# Designing a nanobody against a Dabb family protein

The target is a Dabb family protein from Bacteroidota.

Target sequence: MPSEQLPATKKSTDMKEPFVHAVYFWLKEPENLEARKKFEASIKAFIQQSAYVRSSHIGTPAPTSRPVIDSSYSYSLVVTFDSKEDQDKYQEEPVHLKFIEECKELWEKVVVYDSIVLGNEK

Starting nanobody, numbered sequentially rather than by an antibody scheme: QVQLQESGGGSVQAGGSLKLSCAASGRTSTILTMGWFRQAPGQDREFVATILWTGQTYYADSVKGRFTISRDNAKNTGYLQMNSLKPEDTAVYYCAAGNRFGGYSAGEFKYWGQGTQVTVSS

Folding the sequences together gives this model.
């Protein structure tokens, strides 16, 4: 129990989950409103229904413009998992397969970055 | 359920070329990634190349510039064009497919063919 009501001398800014799965999608027709509506509806339903996703962020390029910023993608998905095993299970979920079937014809390019928290490798 | 069948293996002299084919049948709508692996006697199965539904490709260093992976999504068929073959390319070549975005390890692929022999003589 805190004995003096002093604030913590340091707070953690770390994510709780050790595994981060980041995906960037380029649409074949990024200005096609029907394609964007279809992708958005499908990815939102998928992420909402997944049993393994702990945290999520679905976005578009932020309004930033420095030389090191790649803002050429159409959508980003960042999701977190308790483990690589849970990410493996997420990939096989019926809702994930449905998302693939609905959207794969919309994609021109997909890039994935998977990362694990520093020091959690054993 | 997806079934994969390789064809196009055989014997060639060093410097020759072969084109492998992998026909997928069954519930192919869930396939996102196709790949090729190879196994020489007494060795572990080795990654050769992968191709995503989008056409993005990835190669092992040992085959870059000599091998070209491709796919015809309408025919549910993947291909591996192998040029400038060397005796060390001798192996059983396995087609693989899965519902994930790419992969370098055999464990990331759910479906496998039975393999086709490639023999390169000096």
């Amino acid at each position: 129990m805190p004995s003096e009501q002093l604030p913590a001398t340091k707070k953690s800014t770390d994510m709780k989950e050790p595994f981060v799965h980041a995906v960037y999608f380029w649409l074949k027709e990024p200005e096609n409103l029907e394609a964007r509506k279809k992708f958005e509806a499908s990815i939102k339903a998928f992420i909402q229904q997944s049993a393994y996703v702990r945290s999520s962020h679905i976005g578009t390029p932020a309004p930033t413009s420095r030389p090191v910023i790649d803002s050429s993608y159409s959508y980003s998905l960042v999701v977190t998992f308790d483990s690589k095993e849970d990410q493996d299970k997420y990939q096989e979920e019926p809702v994930h397969l449905k998302f693939i079937e609905e959207c794969k014809e919309l994609w021109e390019k997909v890039v994935v970055y998977d990362s694990i928290v520093l020091g959690n490798e054993k | 359920q997806v079934q994969l069948q390789e064809s196009g293996g055989g014997s060639v002299q060093a410097g020759g070329s072969l084109k492998l084919s992998c026909a997928a049948s069954g519930r192919t709508s869930t396939i996102l990634t196709m790949g090729w692996f190879r196994q020489a006697p007494g060795q572990d199965r080795e990654f050769v190349a992968t191709i995503l539904w989008t056409g993005q490709t990835y190669y092992a260093d040992s085959v870059k510039g000599r091998f070209t992976i491709s796919r015809d999504n309408a025919k549910n068929t993947g291909y591996l064009q192998m040029n400038s073959l060397k005796p060390e390319d001798t192996a059983v070549y396995y087609c693989a497919a899965g519902n994930r975005f790419g992969g370098y390890s055999a464990g990331e692929f759910k479906y496998w063919g039975q393999g086709t022999q490639v023999t390169v003589s000096s």

All structures and effects on binding described here are computed predictions, and none comes from a laboratory measurement.

## CDR2 and CDR3

Is binding lower or higher after changing the binder's Thr54 to Phe?

Neither; predicted binding is essentially the same. In CDR2, Thr54 rests against the target's Trp107, Glu108 and Lys109. The larger Phe also reaches target Val110, while binder Arg100 loses its packing against target Asp88. The gain and loss may cancel, and the starting sequence remains the working design.

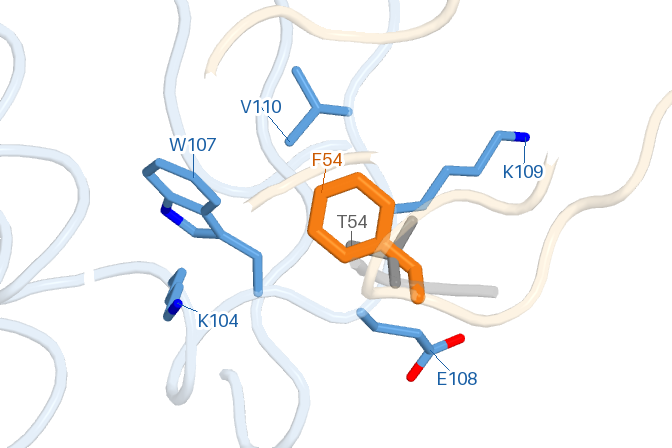
Thr54 to Phe, with the old side chain in gray, the new one in orange, and target Lys104, Trp107, Glu108, Lys109 and Val110 in blue. Dashes in these pictures mark polar contacts in a single prediction; the text follows the consensus of the predictions, so the two can differ.

Would changing Asn99 to His in CDR3 make the binder better?

Probably, yes; predicted binding improves. Asn99 hydrogen-bonds to target Glu92 and lies against target Leu97, whereas His keeps only the Leu97 contact. Its flat ring may suit that nonpolar neighbor better, though the contacts alone do not explain the gain. His99 joins the working design.

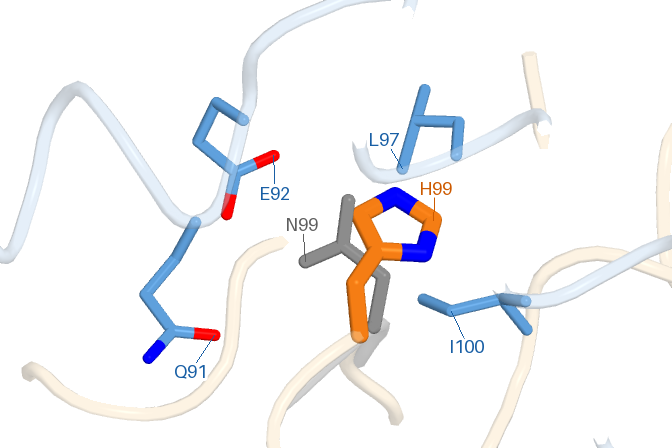
Asn99 to His, beside target Gln91, Glu92, Leu97 and Ile100.

Should I prioritize Lys110 to Thr in CDR3 when choosing which binders to make?

Yes, prioritize it; binding is predicted to rise. Lys110 forms a salt bridge with target Glu92, while Thr both hydrogen-bonds to that glutamate and sits snugly against it. A short side chain may cost less to hold still than a flexible lysine. The change is carried forward, although binder Thr54 loses its packing against target Glu108.

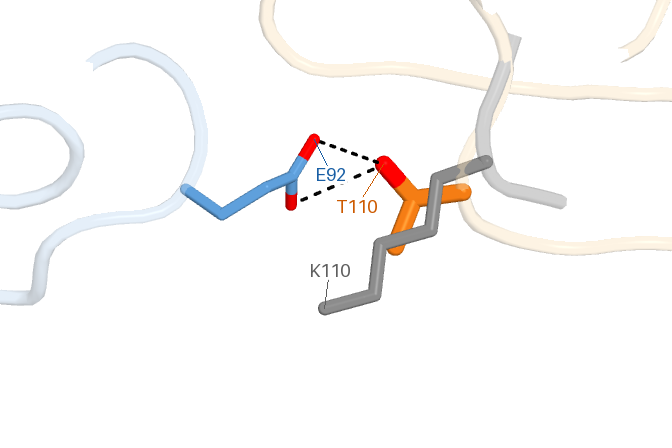
Lys110 to Thr, beside target Glu92.

## Around the target's Leu97, Glu101 and Lys104

Is binding lower or higher after changing the binder's Ser29 to Asp?

Lower, by prediction. In CDR1, Ser29 touches target Glu101 and hydrogen-bonds to it, and also makes a backbone hydrogen bond to target Lys104. The mutant retains only the backbone bond. Asp replaces a hydrogen-bond donor with a negative charge, which Glu101 probably repels, so Ser29 stays.

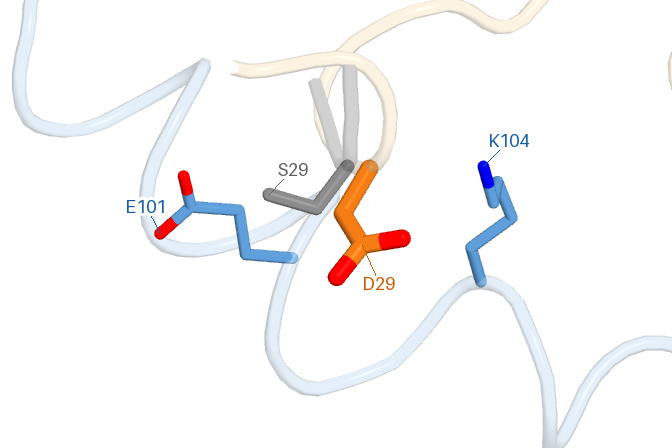
Ser29 to Asp, with target Glu101 and Lys104.

Would changing Leu32 to Ile in CDR1 make the binder better?

Probably not; predicted binding looks far worse. Both side chains lie against target Ile100 and Lys104, so the contacts do not account for the drop. Ile branches closer to the backbone and may fit this spot less comfortably. Leu32 is kept.

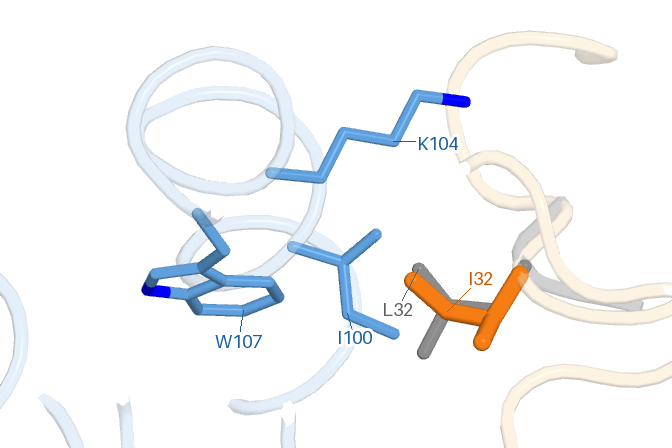
Leu32 to Ile, near target Ile100, Lys104 and Trp107.

Should I prioritize a mutant that returns the binder's His99 to Asn?

No, deprioritize it; modelled binding falls sharply. Asn recovers its hydrogen bond to target Glu92 and still touches target Leu97. His is therefore favored with either Lys or Thr at binder position 110, and it stays. An extra hydrogen bond need not help, since polar groups must give up their bonds to water to form it.

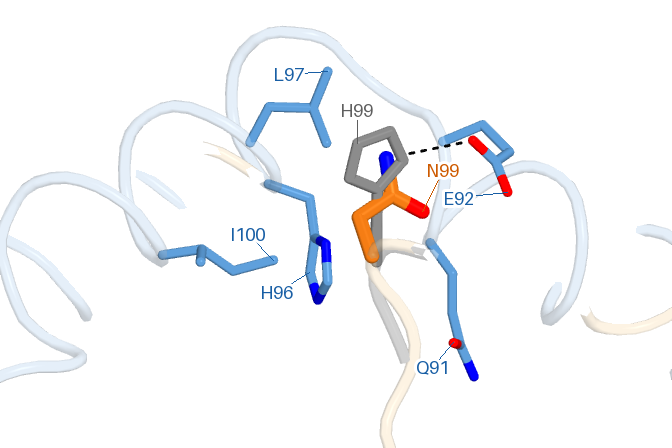
His99 to Asn, among target Gln91, Glu92, His96, Leu97 and Ile100.

Is binding lower or higher after changing the binder's Thr28 to His?

Lower, in the model. Either residue at this CDR1 position only grazes target Lys104, so the contacts leave the loss unexplained. The working design keeps Thr28.

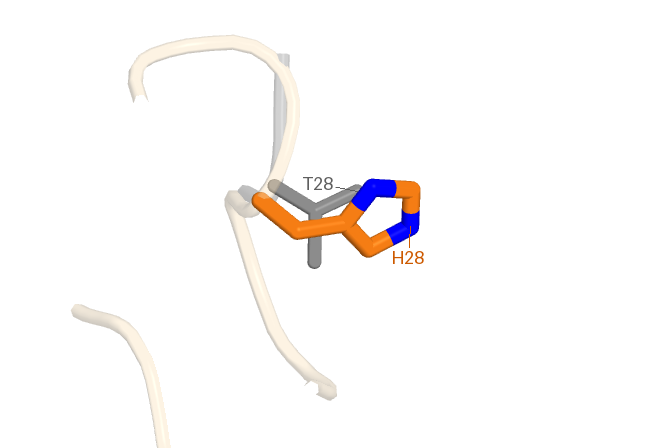
Thr28 to His, with no target residue close enough to be drawn.

## CDR2 and CDR1

Would changing Thr54 to Asn make the binder better?

Probably, yes; binding is expected to strengthen. In the working design, Thr54 now only brushes target Trp107 and Glu108. Asn hydrogen-bonds to the backbone of Glu108, and the neighboring binder Trp53 gains a hydrogen bond to the backbone of Trp107. This stretch seems to reward a polar partner for its backbone more than the bulk that Phe offers. Asn54 is carried forward with His99 and Thr110.

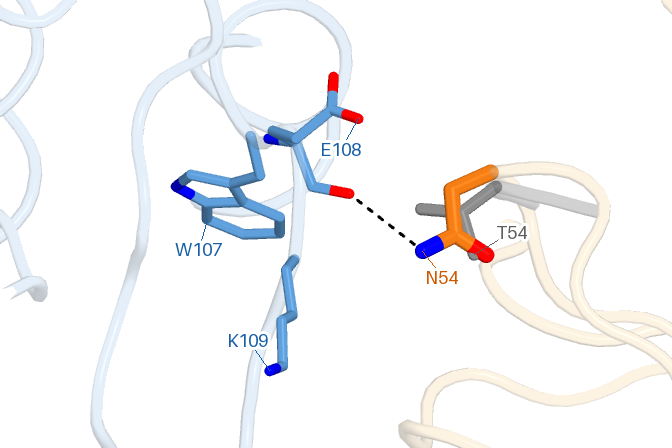
Thr54 to Asn, beside target Trp107, Glu108 and Lys109.

Should I prioritize Thr30 to Pro in CDR1?

No, deprioritize it; predicted binding falls a long way. Thr30 sits against target Leu97 and Glu101. Pro keeps Leu97 but trades Glu101 for target Ile100, and binder Trp53 loses its bond to the backbone of target Trp107. Proline restricts the backbone and may reshape CDR1 enough to disturb CDR2. Thr30 stays.

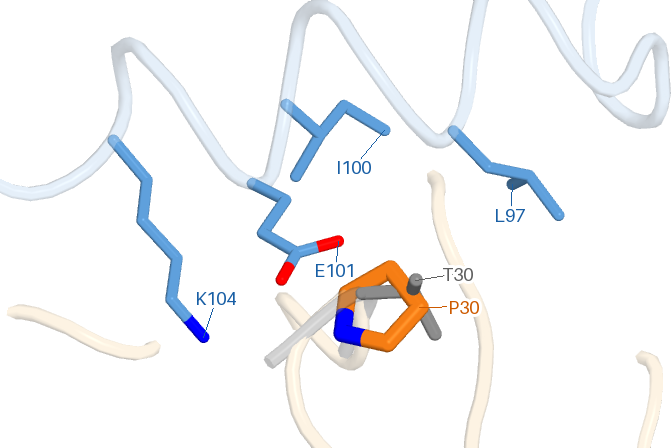
Thr30 to Pro, with target Leu97, Ile100, Glu101 and Lys104.

Is binding lower or higher after changing the binder's Thr30 to Glu?

Much lower, by prediction. Glu gives up close contact with target Leu97 and Glu101, and merely skims target Leu97, Ile100 and Lys104. Binder His99 gains hydrogen bonds to target Glu92 and the backbone of target Gln91, but these do not rescue the mutant. Both replacements at position 30 lose the Glu101 contact, suggesting that it matters, and here like charges may also repel. Thr30 is retained.

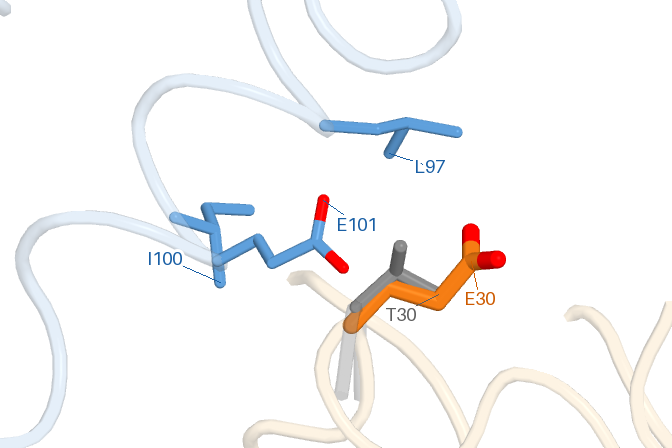
Thr30 to Glu, near target Leu97, Ile100 and Glu101.

## CDR3 and CDR1 on the target's helical surface

Would changing Thr110 to Arg make the binder better?

Probably not; it looks worse in the model. Arg replaces threonine's hydrogen bond and close fit against target Glu92 with a salt bridge, as the original Lys had. Both long, positive residues trail Thr, suggesting that fit matters more here than charge pairing. Thr110 stays.

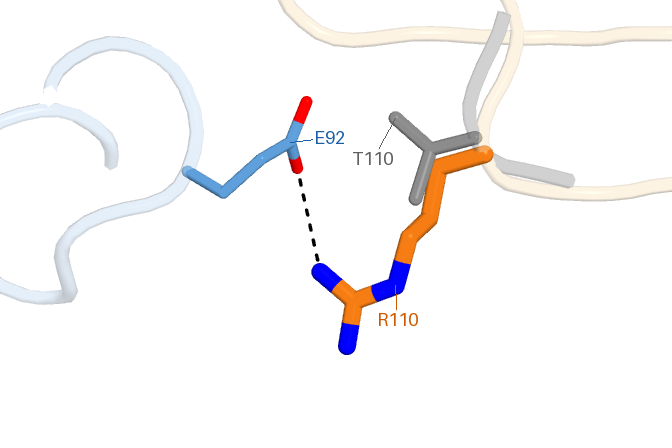
Thr110 to Arg, beside target Glu92.

Should I prioritize Leu32 to Asn when choosing which binders to make?

No, deprioritize it; computed binding drops steeply. Leu32 lies against target Ile100 and Lys104, and a polar amide is probably a poor partner for their hydrocarbon surfaces. The mutant cannot be placed reliably on the target, so its contacts are unknown. Leu32 remains.

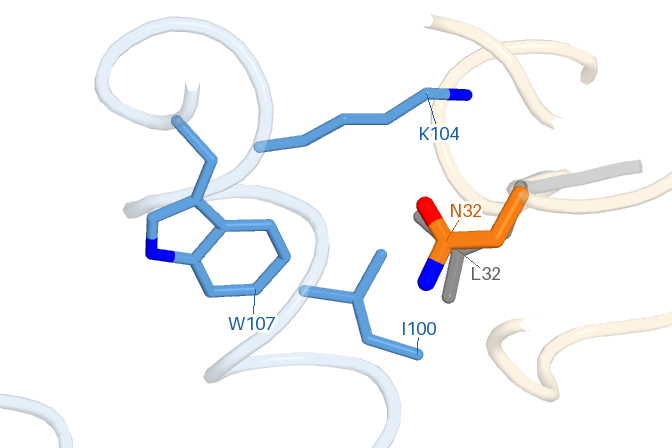
Leu32 to Asn, with target Ile100, Lys104 and Trp107.

Is binding lower or higher after changing the binder's Arg100 to Leu?

Far lower, according to the prediction. In CDR3, Arg100 rests against target Asp88 and Gln91 and forms a salt bridge with Asp88. Leu keeps only the Gln91 contact. Packing is also lost between binder Thr30 and target Leu97, binder Phe101 and target Val112, and binder Thr110 and target Glu92. The salt bridge may help seat the whole nanobody, and Arg100 is kept.

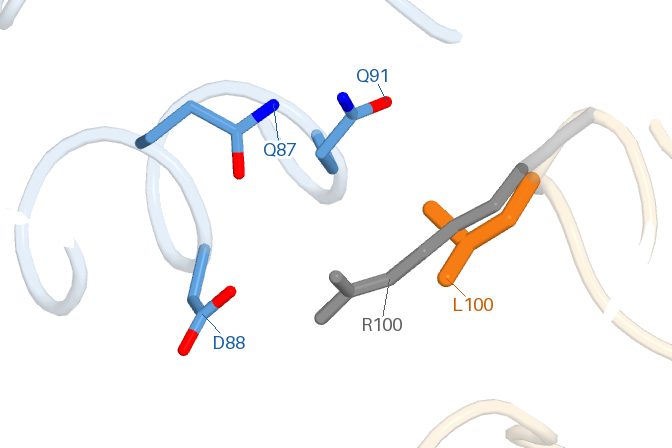
Arg100 to Leu, near target Gln87, Asp88 and Gln91.

Would changing Arg100 to Tyr make the binder better?

Probably not; modelled binding looks worse. Tyr still touches target Gln91 and offers target Asp88 a hydrogen bond in place of the salt bridge. The milder loss than with Leu suggests that a neutral donor only partly replaces a positive charge. The working design keeps Arg100.

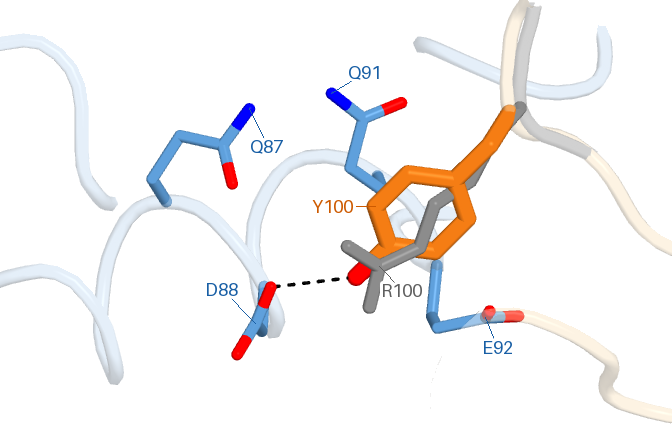
Arg100 to Tyr, among target Gln87, Asp88, Gln91 and Glu92.

## CDR1 beside the target's Lys104

Should I prioritize changing the binder's Leu32 to Glu?

No, deprioritize it; binding is predicted to fall greatly. Glu could in principle pair with target Lys104, but no dependable structure emerges for this mutant. As with Asn, removing leucine's nonpolar fit against target Ile100 and Lys104 is a plausible cause, and the Ile result suggests that shape matters too. Leu32 stays.

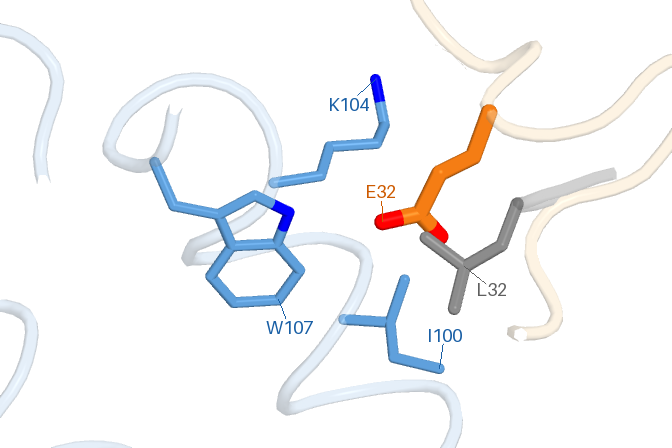
Leu32 to Glu, beside target Ile100, Lys104 and Trp107.

Is binding lower or higher after changing the binder's Ser29 to Thr?

Neither; it is predicted to be about the same. Thr preserves serine's hydrogen bond and packing with target Glu101, along with the backbone bond to target Lys104. Set beside the Asp mutant, this points to the shared hydroxyl as the useful feature. With no gain, Ser29 remains.

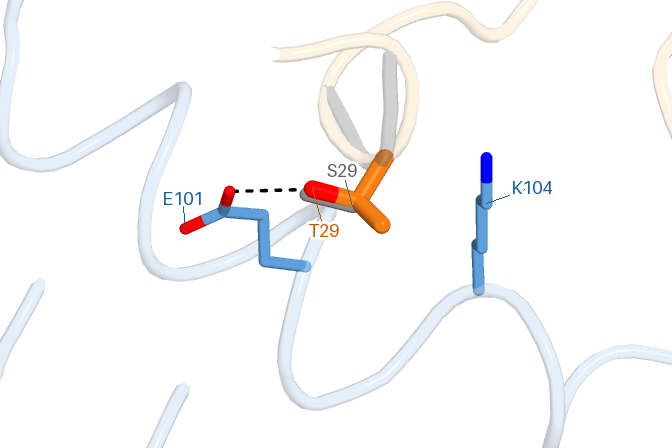
Ser29 to Thr, with target Glu101 and Lys104.

Would changing Thr28 to Asn make the binder better?

Probably not; predicted binding looks unchanged. Like Thr, Asn makes only glancing contact with target Lys104. This position may tolerate small polar residues better than the larger His, though the contacts do not show why. Thr28 is kept.

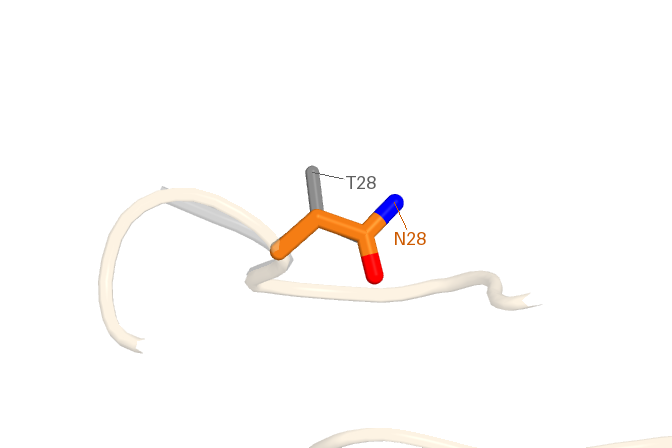
Thr28 to Asn, with no target residue near enough to be shown.

## The whole interface

The best design combines Thr54 to Asn, Asn99 to His and Lys110 to Thr. It is predicted to bind far better than the starting nanobody, and its interface is modelled with confidence.

Final sequence: QVQLQESGGGSVQAGGSLKLSCAASGRTSTILTMGWFRQAPGQDREFVATILWNGQTYYADSVKGRFTISRDNAKNTGYLQMNSLKPEDTAVYYCAAGHRFGGYSAGEFTYWGQGTQVTVSS

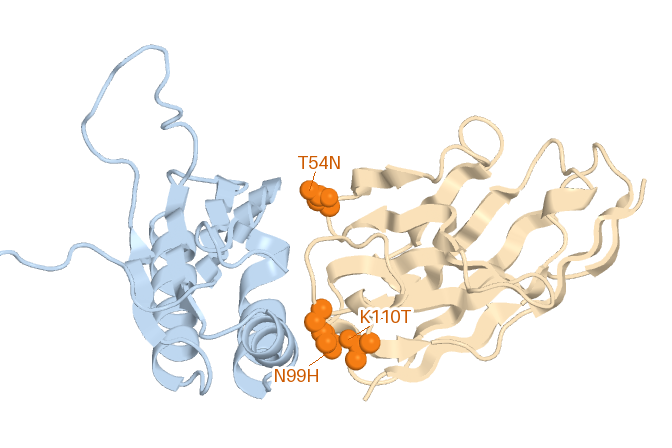
The final complex, with the target in pale blue, the binder in pale orange, and the changed side chains Asn54, His99 and Thr110 as orange spheres.

In CDR1, the predictions favor a small hydroxyl residue, Ser or Thr, at position 29 to bond with target Glu101. They also favor Thr30 against target Leu97 and Glu101, and specifically Leu32 against target Ile100 and Lys104. Binder Arg27 adds a salt bridge to target Glu101 and binder Ile31 a backbone bond to target Lys104, though neither is varied here.

In CDR2, they favor Asn54 as a polar partner for the backbone of target Glu108. In CDR3, they favor the His99 ring against target Leu97, positive Arg100 at target Asp88, and compact Thr110 at target Glu92. The binder's aromatic Trp53 and Phe101, also never varied, both lie against target Trp107 and Val110.

On the binder, the predictions argue against acidic residues at 29, 30 or 32, His at 28, Pro at 30, Ile or Asn at 32, Asn at 99, Leu or Tyr at 100, and long positive side chains at 110. Charge pairing is best judged site by site: the predictions favor a salt bridge at target Asp88, but a short, closely fitting hydrogen-bond donor at target Glu92.